The starting design was a 70-residue minibinder set against an acyl carrier protein from Hyphomicrobiales.

Target sequence: MQLYDVVAGVLKIDPSDLCEQSNALNTPNWDSLRHIELMLAVETTFGANFSMAEMVSMQDLGDMRKLLEVKGVKFDDSEPIRLSA

Starting binder: PSYDDELDEIERLRPDSPEIKRQIEILRRIRPRNEPIGIAFLRIVKRSGSKRRVEMFLKLGIMKILRDNQ

Every structure and binding effect described here came from computation, not from measurement.

The binder lay on the target with its third and fourth helices. From helix 3, Ile37, Phe41 and Ile44 covered a nonpolar patch around the target's Met52 and Val56. From helix 4, Arg53, Phe57 and Leu60 ran along the target helix bearing Ser32, Leu33, Ile36 and Leu40. Further on, the binder's Lys64, Arg67 and Asp68 made polar contacts around the target's Asn49–Ser51 loop, and its Ile65 rested on the target's Met52.

Following F41L, the binder was predicted to bind more weakly than the starting design. The phenylalanine, in helix 3, had lain against the target's Met52 and Val56, and the mutant had no reliable pose. Leucine is also nonpolar, but probably lacked the reach and flat face of a ring.

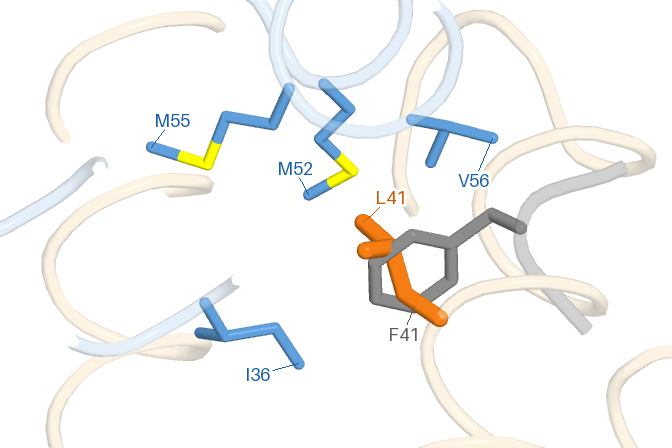
F41L beside the target's Ile36, Met52, Met55 and Val56, with the old side chain gray, the new one orange and target residues blue. Here and below, any dashes link polar atoms that lie close in one sampled model; the text follows the consensus of the predictions, so the two can differ.

In terms of predicted binding, I37E+I65M was a step backward from the starting design. Both isoleucines had touched the target's Met52, and Ile37 also met its Ala53 and Val56. The mutant could not be placed with confidence. A charge on that nonpolar patch was a plausible cost, though the methionine may have contributed.

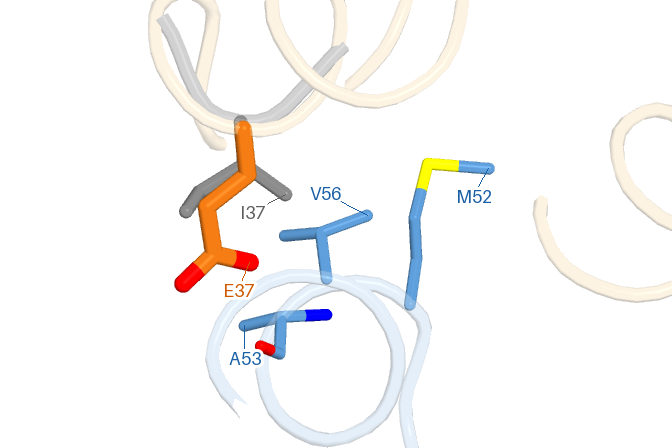
I37E, overlaid on the earlier pose, with the target's Met52, Ala53 and Val56.

The next change was F57T+R67L, and the modelled hold on the target was looser. Phe57 had covered the target's Ser32, Leu33 and Ile36, while Arg67 had hydrogen-bonded to its Asn49. No dependable pose emerged. Threonine offers little nonpolar surface and leucine's side chain cannot hydrogen-bond, but the two effects were not separable.

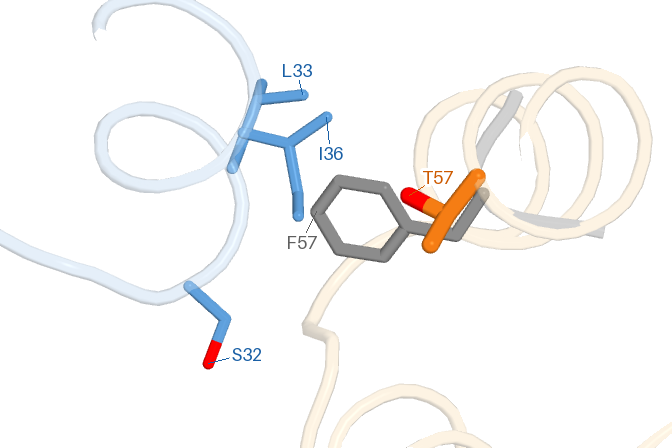
F57T, overlaid on the earlier pose, with the target's Ser32, Leu33 and Ile36.

Predicted affinity for A40I+F41G declined from that of the starting design. The binder's Ala40 had only grazed the target's Val56, next to the ring of Phe41. The mutant's placement was uncertain. Glycine removes the side chain and tends to destabilize helices, and a larger neighbour apparently did not compensate.

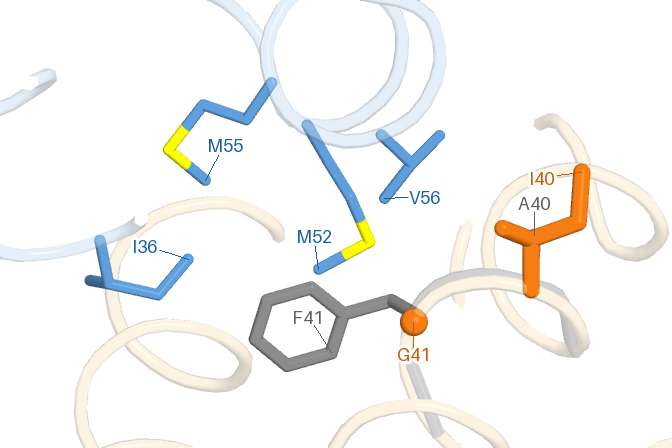
A40I+F41G, overlaid on the earlier pose, with the target's Ile36, Met52, Met55 and Val56.

In the presence of I37M+R53K+D68H, computed binding appeared diminished. The binder's Ile37 had sat on the nonpolar patch, its Arg53 on the target's Leu33, and its Asp68 had hydrogen-bonded to the target's Met52 backbone. Without a trustworthy pose, the loss could not be traced to any one mutation.

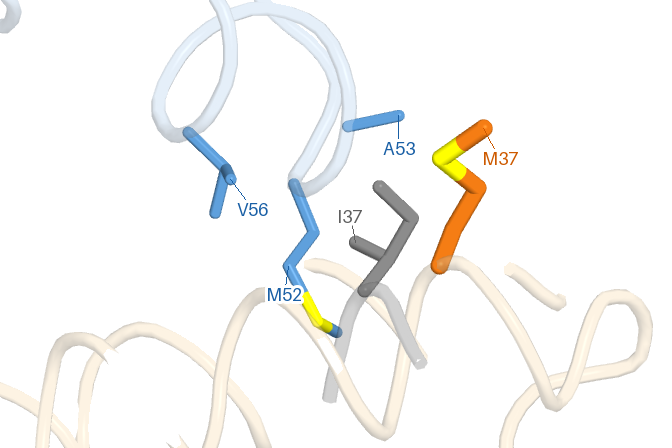
I37M with the target's Met52, Ala53 and Val56.

Following F41V+I65L, the binder was expected to bind more weakly. Both original side chains had pressed on the target's Met52, and the mutant found no convincing pose. Valine is shorter still than leucine, so lost bulk at position 41 was a reasonable suspect, although I65L was not tested alone.

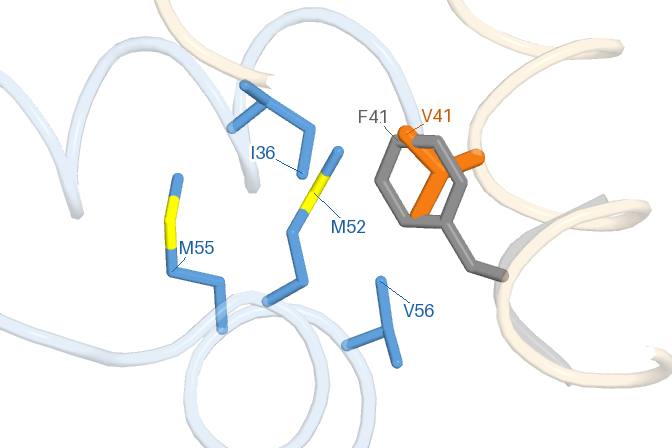
F41V with the target's Ile36, Met52, Met55 and Val56.

For modelled binding, F41L+D68W was a step back from the starting design, still the best so far. It removed both the ring over the target's Met52 and Val56 and the carboxylate that bonded to its Met52 backbone. The pose was unresolved. F41L had already scored poorly alone, and the tryptophan did not rescue it.

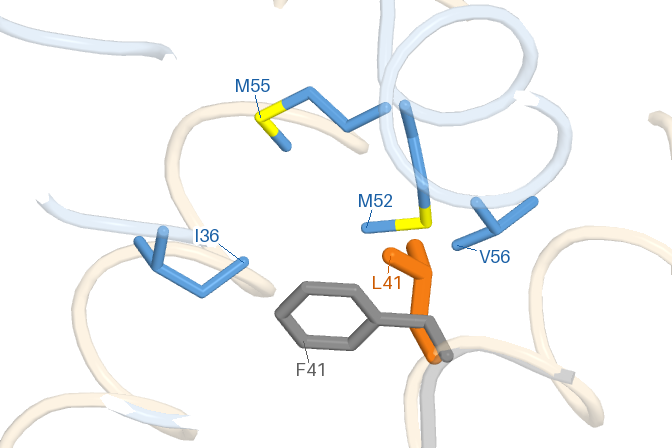
F41L, overlaid on the earlier pose, with the target's Ile36, Met52, Met55 and Val56.

With the change F41W+R53N, the predicted hold was tighter. Trp41 kept the contacts with the target's Met52 and Val56 and extended to its Ile36 and Met55, while the binder's Asn53 only brushed the target's Leu33. Elsewhere, the binder's Arg47 gained a hydrogen bond to the target's Ser32, and its Leu60 lost contact with the target's Met55. The broader ring may have filled the patch better, but neither mutation was isolated. This became the best design so far.

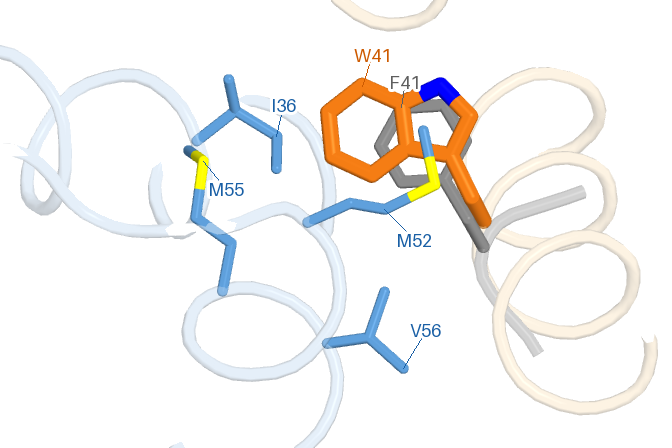
F41W with the target's Ile36, Met52, Met55 and Val56.

Computed affinity for R33K fell far below that of the best design so far. The binder's Arg33 sat in a loop with no lasting contact with the target, yet this charge-preserving swap left no reliable pose. The contacts did not explain it.

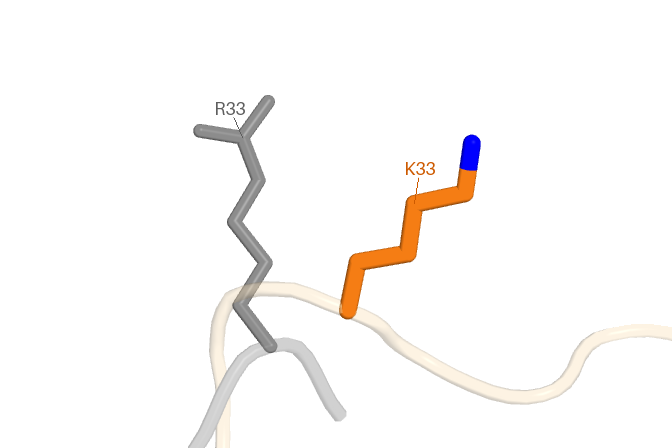
R33K, overlaid on the earlier pose, with no target residue near enough to draw.

In the presence of R33K+S48V, predicted binding appeared enhanced. The binder's Lys33 stayed clear of the target. In helix 3, Ser48 had made no steady contact, whereas Val48 nestled against the target's Ser32 and Leu33. Since R33K alone had done badly, the gain pointed to the valine, probably through added nonpolar contact with that leucine. Both mutations were carried forward.

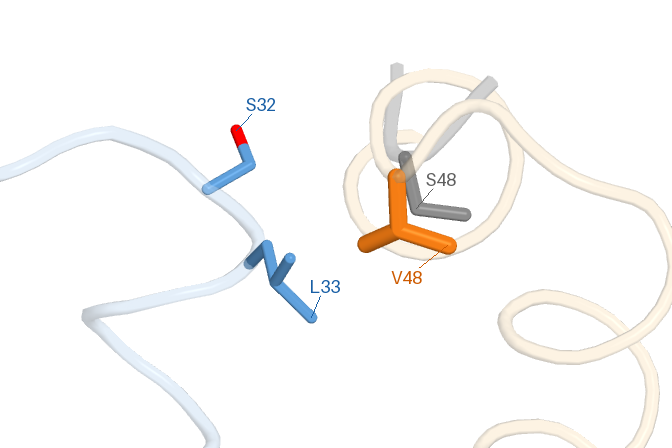
S48V with the target's Ser32 and Leu33.

Following R14Y, the binder was predicted to bind more strongly. Neither arginine nor tyrosine at this loop position made steady contact with the target, so the interface offered no explanation. The mutation was kept.

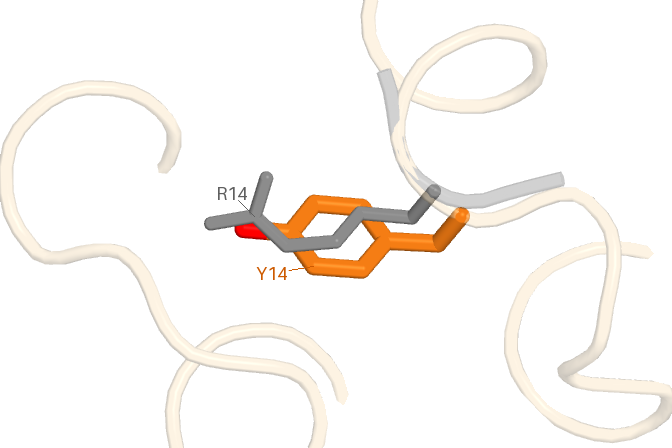
R14Y, with no target residue near enough to draw.

In terms of expected binding, F57L was an improvement over the best design so far. Phe57, in helix 4, had by then been touching the target's Leu33 and Ile36, and Leu57 touched only Ile36. Reduced contact did not itself explain a gain. Leucine may have fitted more comfortably while retaining nonpolar bulk that the earlier threonine lacked. It was carried forward.

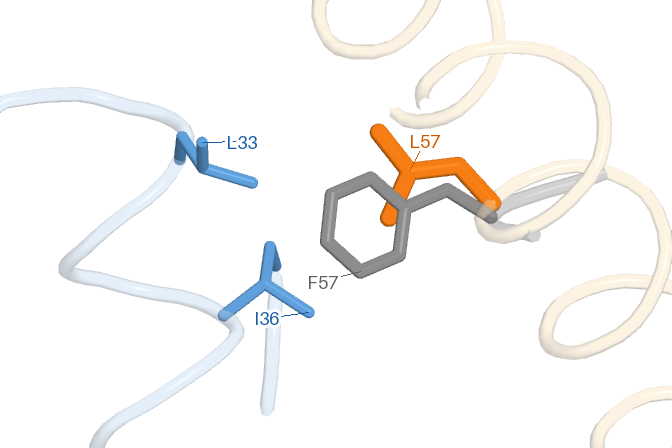
F57L with the target's Leu33 and Ile36.

The change W41K gave a much looser modelled hold. The tryptophan had spanned the target's Ile36, Met52, Met55 and Val56, and the mutant could not be confidently docked. Lysine probably both underfilled the site and brought a charge among side chains unable to pair with it.

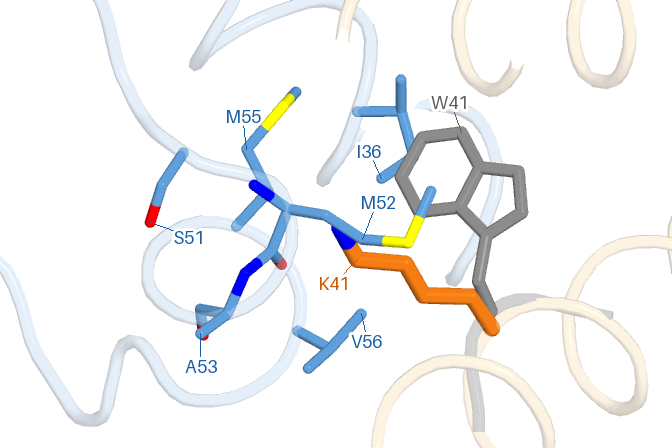
W41K, overlaid on the earlier pose, with target residues including Ile36, Met52, Met55 and Val56.

Predicted affinity for D68H was about level with the best design so far. His68, in helix 4, still leaned on the target's Ser51, but hydrogen-bonded to its Asn49 in place of its Met52 backbone. The binder's Lys64 shifted its packing from the target's Met52 to Phe50, and its Gln70 picked up Met52. These exchanges seemed to cancel, and Asp68 stayed.

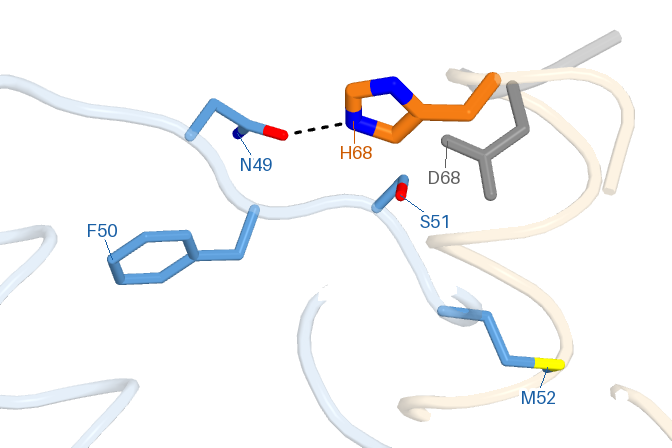
D68H with the target's Asn49, Phe50, Ser51 and Met52.

In the presence of P36A+W41Y+N69Q, modelled binding appeared enhanced. Tyr41 retained the target's Met52, Met55 and Val56 but gave up its Ile36. The binder's positions 36 and 69 had no steady contact before or after. Replacing proline might have steadied helix 3, but no single mutation could be credited. All three were kept.

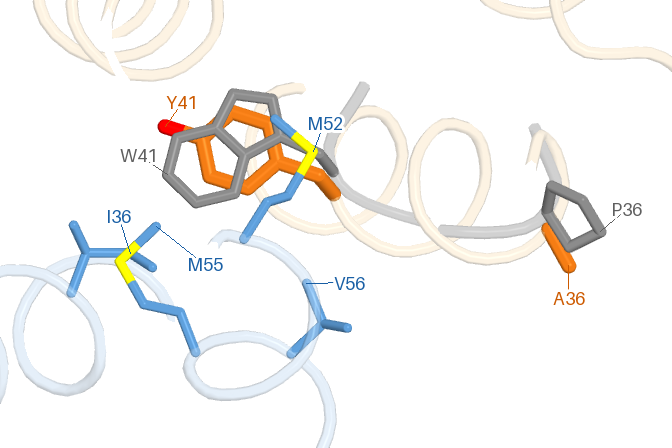
W41Y+P36A with the target's Ile36, Met52, Met55 and Val56.

Following K64E, the binder was predicted to bind far more weakly. Lys64, in helix 4, had formed a salt bridge with the target's Glu43, hydrogen-bonded to its Asn49 and Phe50 backbone, and lain along its Met52 and Met55. The mutant had no credible pose. Glutamate cannot donate those hydrogen bonds and would be expected to repel Glu43.

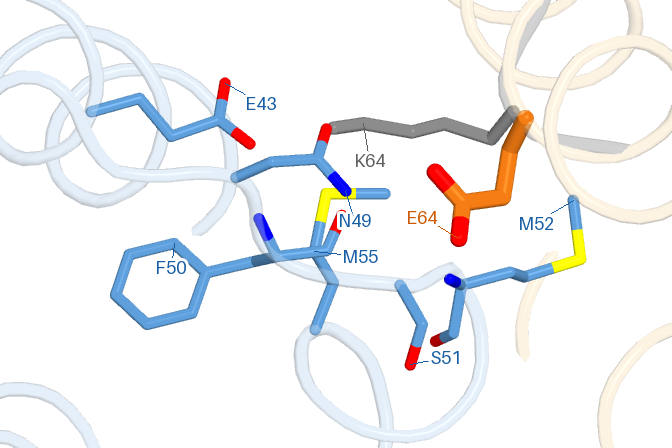
K64E, overlaid on the earlier pose, with target residues including Glu43, Asn49, Phe50 and Met52.

For computed binding, R67H was neither a clear gain nor a clear loss against the best design so far. Arg67, late in helix 4, had hydrogen-bonded to the target's Asn49, which His67 scarcely reached. That bond apparently contributed little, and the arginine stayed.

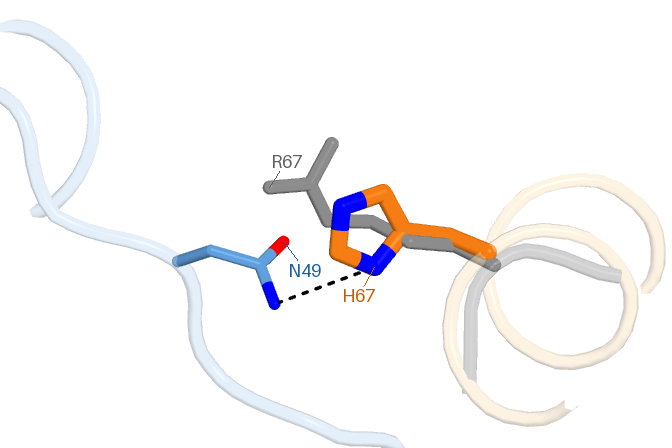
R67H with the target's Asn49.

The best design overall carried R14Y+R33K+P36A+W41Y+S48V+R53N+F57L+N69Q, with position 41 having passed from phenylalanine through tryptophan to tyrosine. It was predicted to bind far better than the starting design, with a confidently modelled interface.

Final binder: PSYDDELDEIERLYPDSPEIKRQIEILRRIRPKNEAIGIAYLRIVKRVGSKRNVEMLLKLGIMKILRDQQ

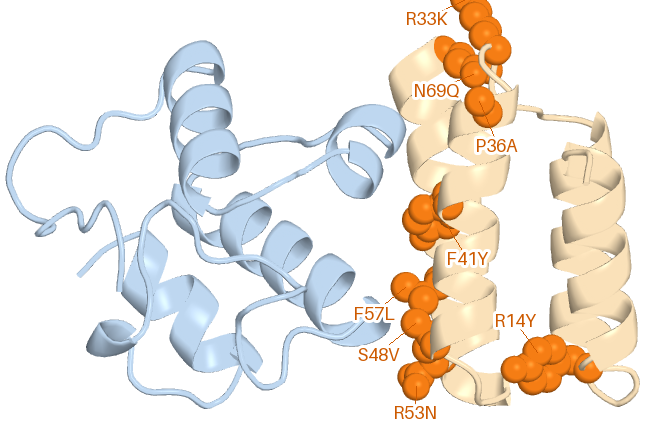
The final complex, with the target pale blue, the binder pale orange and side chains that differ from the start as orange spheres.

Overall, the predictions favored an aromatic ring at binder position 41 over the target's Met52, Met55 and Val56, surrounded by the nonpolar Ile37, Ala40, Ile44 and Ile65. Every mutant with a smaller or charged residue at 41 fared worse. They also favored lysine at binder position 64, facing the target's Glu43 and neighbouring loop, where reversing the charge was very costly.

Along the target's Ser32–Leu40 helix, the preferred design used aliphatic side chains: Val48 on Leu33, Leu57 on Ile36 and Leu60 on Leu40, with Arg47 hydrogen-bonding to Ser32. Glutamate at binder position 37 and threonine at 57 looked worth avoiding, though each was tried only alongside another mutation. The polar rim was more forgiving, with histidine tolerated at binder position 67 or 68. Effects at binder positions 14 and 33 had no explanation in the contacts and offered no general rule.